The target is the META domain protein from Methanomassiliicoccales.

Target sequence: MDLGKEIAGRRWELTSILLDGRQVEGVEGAGAYIVLGSDMMVQGRGGCNRFFGAYSLAADLLSFGNIASTKMYCHETMHVEDALFRALGLIMTVRVKDRTLEMRSDDGSTVLRFIEADEEGRGLPSSAPSESDDQTPSDAVQNDSDHPRSCR

Starting binder: NEDEELEEDLKEYSVEDLKDMIRQAKEQLKSLKSQERALKKKNVKSKEDRERKEEELAQIRKAIKGLKRYLKIFKKVLKEKKKEEKKRKKQ

Modelled complex:
């Protein structure tokens, strides 16, 4: 299976972080997400700051390079962002099933889970612009993200 | 599109933050170029290893290109913000 095609260009909303065996609180609703571009750049928001970096993908082996980010401080969500950035450095594998993206460390003590955003993965870095493929991205678009994805 | 979205998001950041983002991006670019150079020099014997090497090089080169594009956007926004600061100081 070509995982690159299944994950590239889509917006993946972070739903849980297990970091070194401990579940991180407040992840849902923090507004964190990633996009893994076909240009081998990851970017997104960690809950407060925008971030970017390079990644590599061979079969299901996923590795992130150093993450660069803006340096704003957000009291309510900094712990989510800190945990995400630490977890990304530990990731070794990735899988996708049923619009759920899961990344894991080698020993499984660190796990990131994401769900694909309701909005069409619009205008992602190396995607074609979205005159429209007939999607209706509006704010209250559809699916299970109509309510929780209100960070817009 | 995503470049315009990034450009718009960056307008809320200070000149100091943008300078730091540019610094971080340049460091990442240096690292990727070093990795590309090292991989190009790696001696591989089998056809399978050569194909892996070529695929890995292609990914590194894509990331270099993407990072250069990010740098252009960061520098564009920084330049605009510096112009605005100079205008306010003259007022």
């Amino acid at each position: 299976m070509d995982l690159g095609k299944e994950i590239a260009g889509r917006r993946w909303e972070l739903t849980s972080i297990l970091l070194d065996g401990r579940q991180v609180e407040g992840v849902e609703g923090a507004g964190a997400y990633i996009v893994l571009g076909s240009d081998m750049m990851v970017q997104g928001r960690g809950g407060c700051n925008r971030f970017f970096g390079a990644y590599s993908l061979a079969a299901d082996l996923l590795s992130f390079g150093n993450i660069a980010s803006t340096k704003m401080y957000c009291h309510e969500t900094m712990h989510v962002e800190d945990a995400l950035f630490r977890a990304l450095g530990l990731i070794m594998t990735v899988r996708v099933k049923d619009r759920t993206l899961e990344m894991r460390s080698d020993d499984g003590s660190t796990v990131l889970r994401f769900i694909e955003a309701d909005e069409e993965g619009r205008g992602l870095p190396s995607s074609a612009p979205s005159e429209s493929d007939d999607q209706t991205p509006s704010d209250a678009v559809q699916n299970d993200s109509d309510h929780p994805r209100s960070c817009r | 599109n995503e470049d315009e979205e990034l450009e718009e998001d960056l307008k809320e950041y200070s000149v100091e933050d943008l300078k730091d983002m540019i610094r971080q991006a340049k460091e990442q670019l240096k690292s990727l170029k070093s990795q590309e150079r090292a991989l190009k020099k790696k001696n591989v014997k089998s056809k399978e290893d050569r194909e892996r090497k070529e695929e890995e090089l292609a990914q590194i080169r894509k990331a270099i290109k993407g990072l250069k594009r990010y740098l252009k956007i960061f520098k564009k926004v920084l330049k605009e913000k510096k112009k605005e600061e100079k205008k306010r100081k003259k007022q």

Every structure and outcome described here is a computed prediction, and none is measured.

## Design 1

E2Y/D9Q/K62F/R69A is predicted to impair binding severely, so the starting binder remains the template, the best design so far. In that template, binder Asp9 and Arg69 form salt bridges with target Arg50 and Asp39, respectively. Binder Lys62 lies against target Met40, while Glu2 has no steady partner. The variant cannot be placed reliably on the target. Removing the charge pairs is a plausible cause, but no substitution can be singled out.

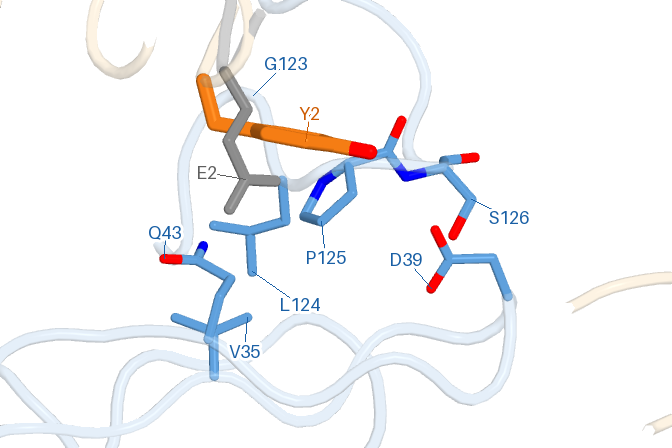
E2Y overlaid on the template's pose, with the old side chain gray, the new one orange, and target residues, including Val35, Asp39 and Gln43, blue. Here and below, any dashes link polar atoms that lie close in one sampled model; only those that persist from model to model count as bonds in the text.

## Design 2

E2Y/D9W/Q28H/K62S is also strongly disfavored by the calculation. It removes the charge that pairs with target Arg50 and shortens the side chain beside target Met40. It also replaces binder Gln28, which touches target Phe52 and hydrogen-bonds to the backbone of target Asn66. Without a dependable pose, the new contacts are unknown.

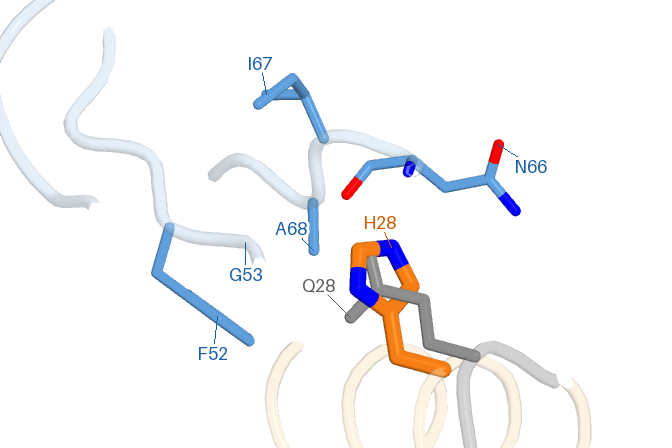
Q28H with target Phe52, Gly53 and Asn66.

## Design 3

Q28E leaves predicted binding about the same and is not carried forward. The glutamate gives up the glutamine's contact with target Phe52, but rests against target Asn66 and hydrogen-bonds to it. A polar side chain of similar size seems an adequate replacement.

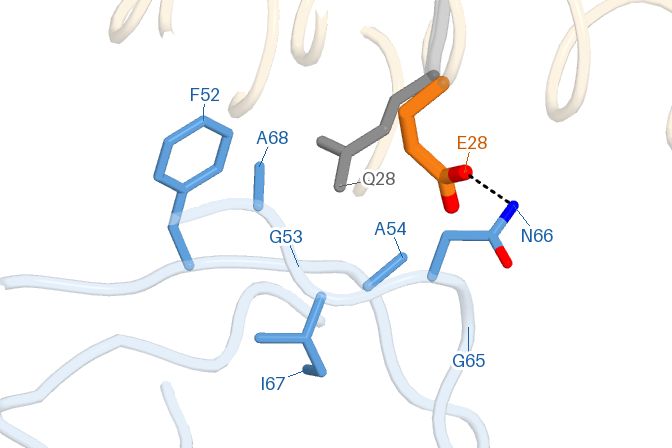
Q28E near target Phe52, Asn66 and Ala68.

## Design 4

A63D is expected to reduce affinity sharply. Binder Ala63 only grazes target Asp39, Met40, Met41 and Ala54. The aspartate presses against Ala54, and other contacts disappear: binder Gln28 with target Phe52, binder Leu32 with target Ala54, and binder Gln59 with the target's Leu57 backbone. A larger, charged group probably fits poorly here, suggesting that a residue with little contact can matter by being small.

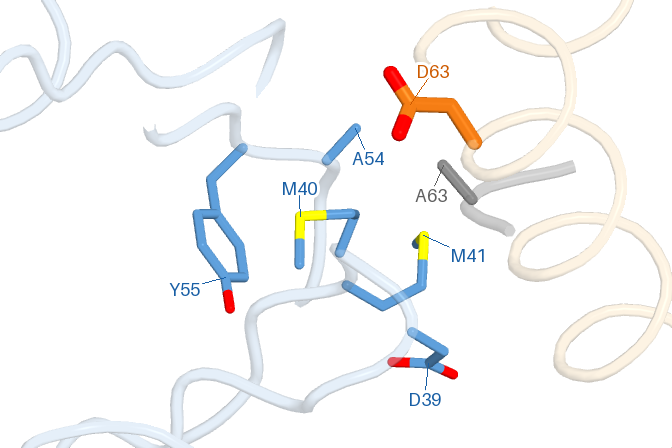
A63D amid target Asp39, Met40, Met41 and Ala54.

## Design 5

D9T is predicted to impair binding. Threonine still lies against target Arg50 but, being neutral, cannot keep the aspartate's salt bridge. This single substitution suggests that the charge matters, and its loss may have contributed in designs 1 and 2.

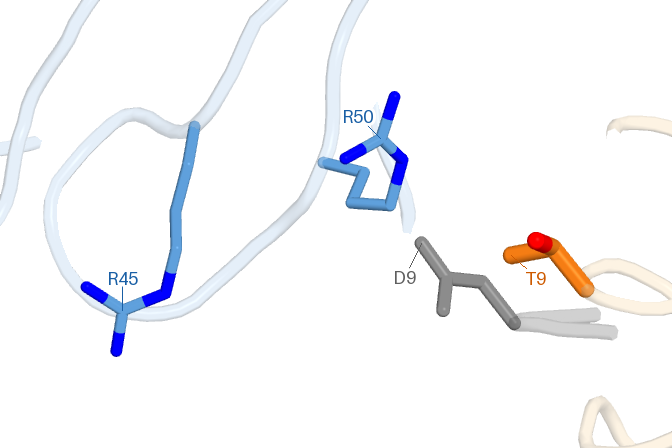
D9T beside target Arg45 and Arg50.

## Design 6

With Q24M/K62E/G66Q/Y70M, the binder is much less likely to bind, by the model. In the template, Gln24 touches target Ala68 and hydrogen-bonds to the target's Ser69 backbone, while binder Tyr70 covers target Met41 and Phe52. Methionine offers neither the amide nor the ring. The other substitutions reverse a charge beside target Met40 and add bulk near target Asp39 and Met41. No reliable pose emerges to show which matters most.

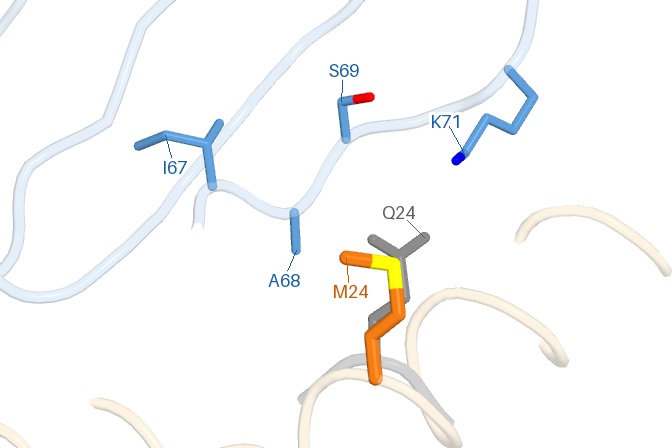
Q24M overlaid on the template's pose, near target Ala68, Ser69 and Lys71.

## Design 7

L32V is expected to leave affinity essentially unchanged, and the template keeps its leucine. Binder Leu32 rests on target Ala54, whereas the shorter valine scarcely reaches it and the pose shifts. Close packing at this spot appears dispensable.

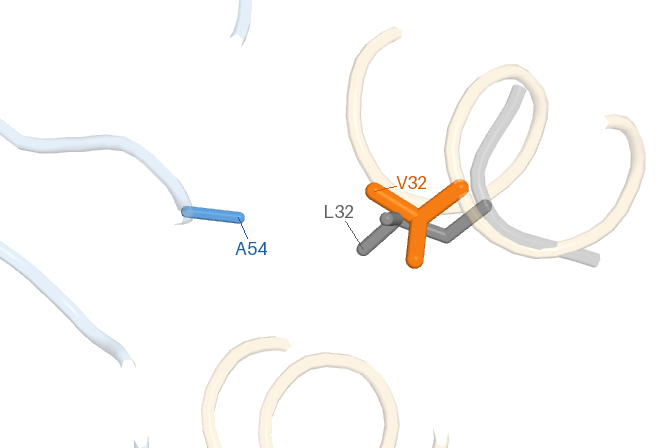
L32V opposite target Ala54.

## Design 8

The calculation disfavors Q59D. Binder Gln59 lies against target Met40 and hydrogen-bonds to the backbone of target Leu57. Aspartate keeps the packing but loses the bond, perhaps because it is shorter and its side chain has no hydrogen to donate.

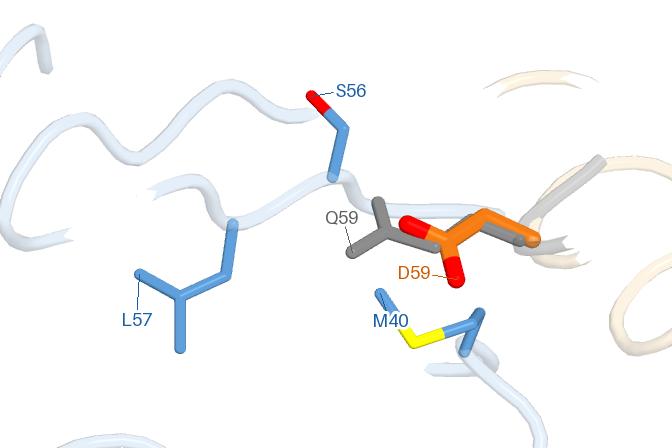
Q59D with target Met40, Ser56 and Leu57.

## Design 9

E2I/D9G/M21K/Q24E is predicted to impair binding greatly. Binder Met21 normally sits on target Phe52 and Thr70, so lysine would bring a charge to a largely nonpolar contact. Glycine at binder position 9 removes the partner of target Arg50 and tends to loosen helices. These are only possible causes, since the substitutions come together and the variant's placement is uncertain.

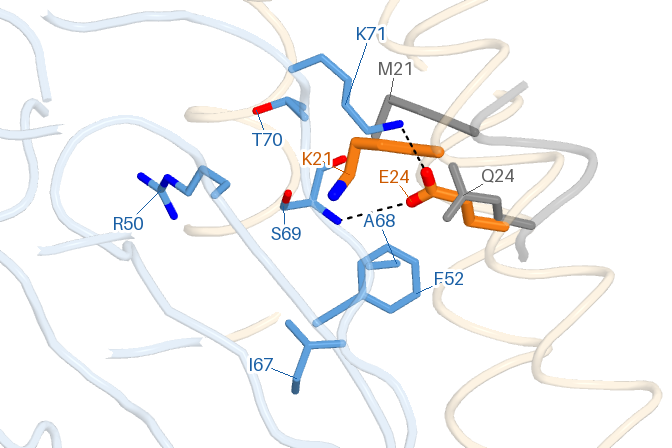
M21K/Q24E near target Phe52, Ala68, Ser69 and Thr70.

## Design 10

Q59Y is expected to reduce affinity by a wide margin. The tyrosine settles against target Ser56, abandoning target Met40 and the hydrogen bond to target Leu57. Binder Gln28 and Leu32 also lose their respective contacts with target Phe52 and Ala54. This wider disturbance may explain why the bulky ring fares worse than aspartate.

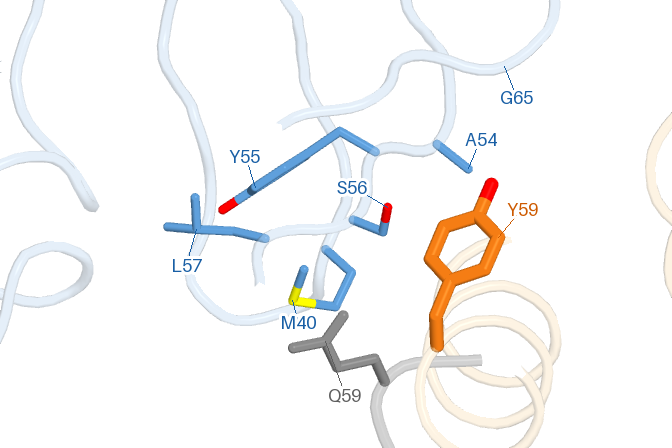
Q59Y among target Met40, Ala54, Ser56 and Leu57.

## Design 11

E2M/Q28V/Q59K/G66Y makes the binder far less likely to bind, by the model. It replaces the glutamines that hydrogen-bond to the target backbone at Asn66 and Leu57, and puts a large ring where binder Gly66 skims target Asp39 and Met41. Lost bonds and crowding could both contribute, but there is no trustworthy pose to inspect.

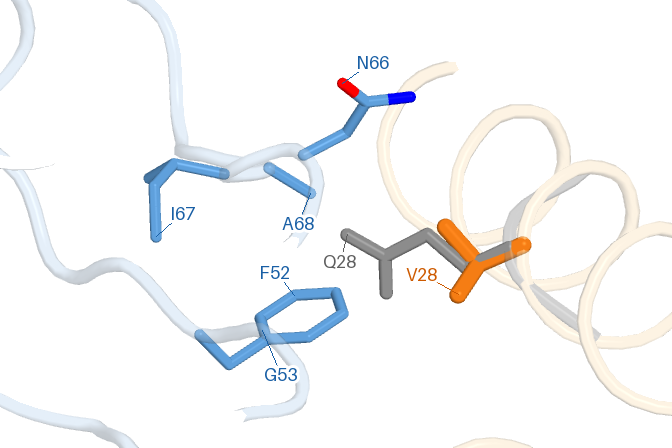
Q28V overlaid on the template's pose, beside target Phe52, Gly53 and Asn66.

## Design 12

L67T is predicted to improve binding, and this design becomes the template. Binder Leu67 lies against target Met41 and Phe52, whereas threonine only brushes Met41. Binder Met21 gains contact with target Ser69, and binder Gln28 reaches target Gly53 while losing its hydrogen bond to target Asn66. The smaller side chain may let the neighboring helix settle differently, though the local contacts alone do not explain the gain.

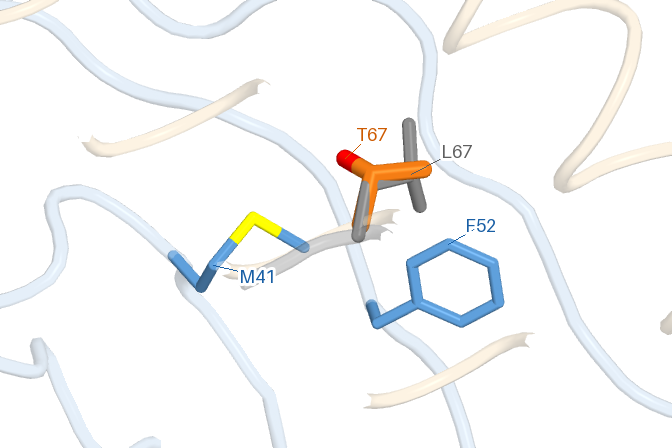
L67T facing target Met41 and Phe52.

## Design 13

E56R is expected to enhance affinity, and it joins L67T in the template. Binder Glu56 has no lasting contact with the target, but the longer arginine lies against target Ser56. Elsewhere, binder Glu2 meets target Val35, and binder Leu32 leaves target Ala54. The arginine forms no salt bridge, so the benefit may come from its reach or from the accompanying rearrangement.

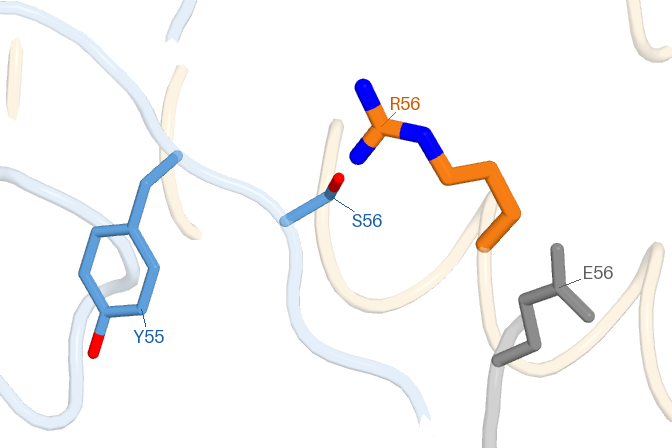
E56R beside target Tyr55 and Ser56.

## Design 14

L6M/Q24S/R69K/Y70F is favored by the calculation, and all four substitutions enter the template. Binder Met6 keeps the leucine's contact with target Arg50 and adds target Gln43. Binder Ser24 touches target Phe52, replacing the glutamine's contacts with target Ala68 and Ser69. The other substitutions are conservative: Lys69 preserves the salt bridge to target Asp39, and Phe70 covers target Met41, Gln43 and Phe52, as the tyrosine does in the previous template.

Elsewhere, binder Leu10 meets target Arg50, and binder Asp3 hydrogen-bonds to target Gln43 while approaching the like charge of target Asp39. Target Lys71 loses both a salt bridge with binder Asp20 and a potentially repulsive neighbor in binder Arg23. Binder Gln28 also leaves target Phe52. The gain cannot be assigned to any one substitution.

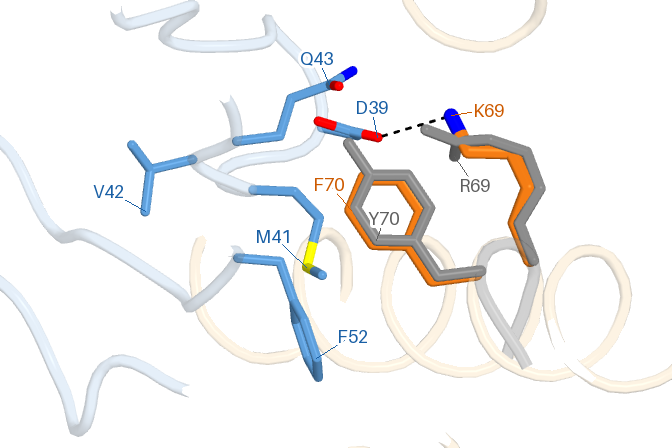
R69K/Y70F with target Asp39, Met41, Gln43 and Phe52.

## Design 15

F74H is predicted to impair binding severely. Binder Phe74 rests on target Phe52, but the more polar histidine finds no steady partner. Binder Glu2 also loses its salt bridge to target Arg11 and its contact with target Val35. Binder Gln28 and Arg56 regain target Phe52 and Ser56, respectively, which apparently does not compensate. A nonpolar ring seems important at position 74.

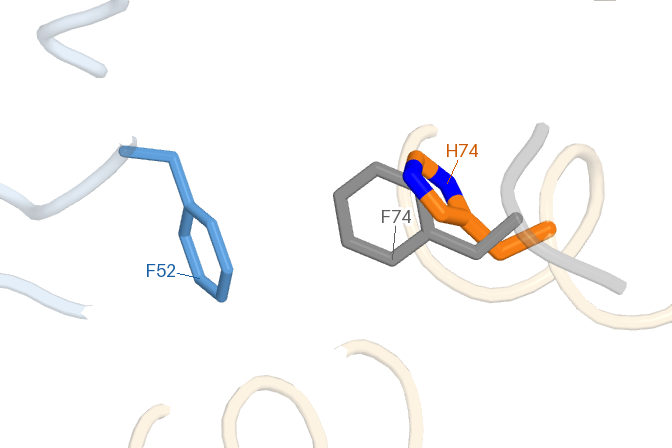
F74H opposite target Phe52.

## Design 16

E5K makes no appreciable difference to expected affinity, so the template keeps Glu5. The glutamate forms a salt bridge with target Arg11, whereas lysine puts a like charge beside it. The contacts do not explain this tolerance, a reminder that a modelled salt bridge is not always important.

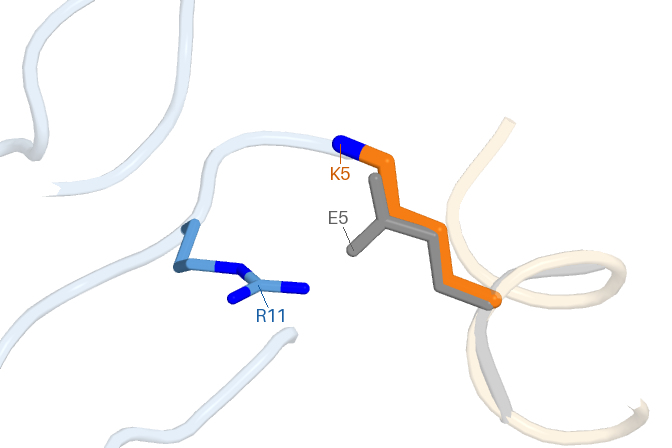
E5K near target Arg11, with the template overlaid on the new pose.

## What this target wants

The best design overall is design 14, carrying L6M/Q24S/E56R/L67T/R69K/Y70F. The calculation strongly favors it over the starting binder, and its interface is modelled with confidence.

Final binder: NEDEEMEEDLKEYSVEDLKDMIRSAKEQLKSLKSQERALKKKNVKSKEDRERKEERLAQIRKAIKGTKKFLKIFKKVLKEKKKEEKKRKKQ

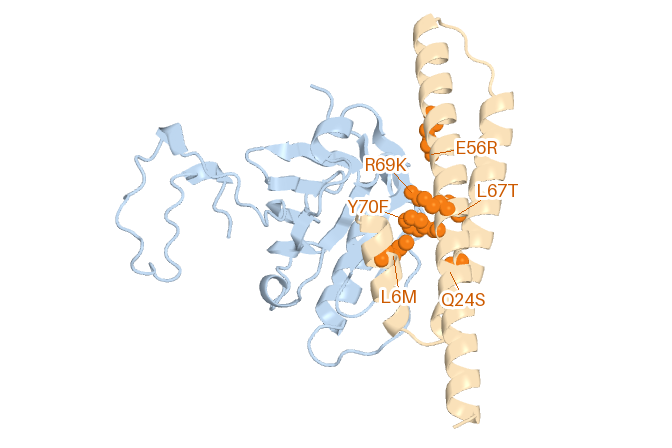
The whole final complex, with the target pale blue, the binder pale orange and the side chains that differ from the start as orange spheres.

The predictions favor a largely nonpolar surface around target Phe52 and Met41, supplied by binder Met21, Ala25, Phe70 and Phe74. The evidence is most direct for the ring at position 74. More bulk is not always preferred, since threonine outperforms leucine at binder position 67.

Around this patch, they favor an acid at binder position 9, facing target Arg45 and Arg50, and glutamine at 59 to reach the target's Leu57 backbone. Either arginine or lysine at binder position 69 pairs with target Asp39. Arginine is preferred to glutamate at binder position 56, although its contact does not persist in the final model. Binder Tyr13 touches target Arg50, Thr70 and their neighbors, but its importance is untested.

The predictions argue against neutralizing binder Asp9, replacing Gln59 with aspartate or tyrosine, putting aspartate in place of the small Ala63, or exchanging Phe74 for histidine. Binder positions 5, 28 and 32 appear more forgiving, at least toward the single substitutions tried.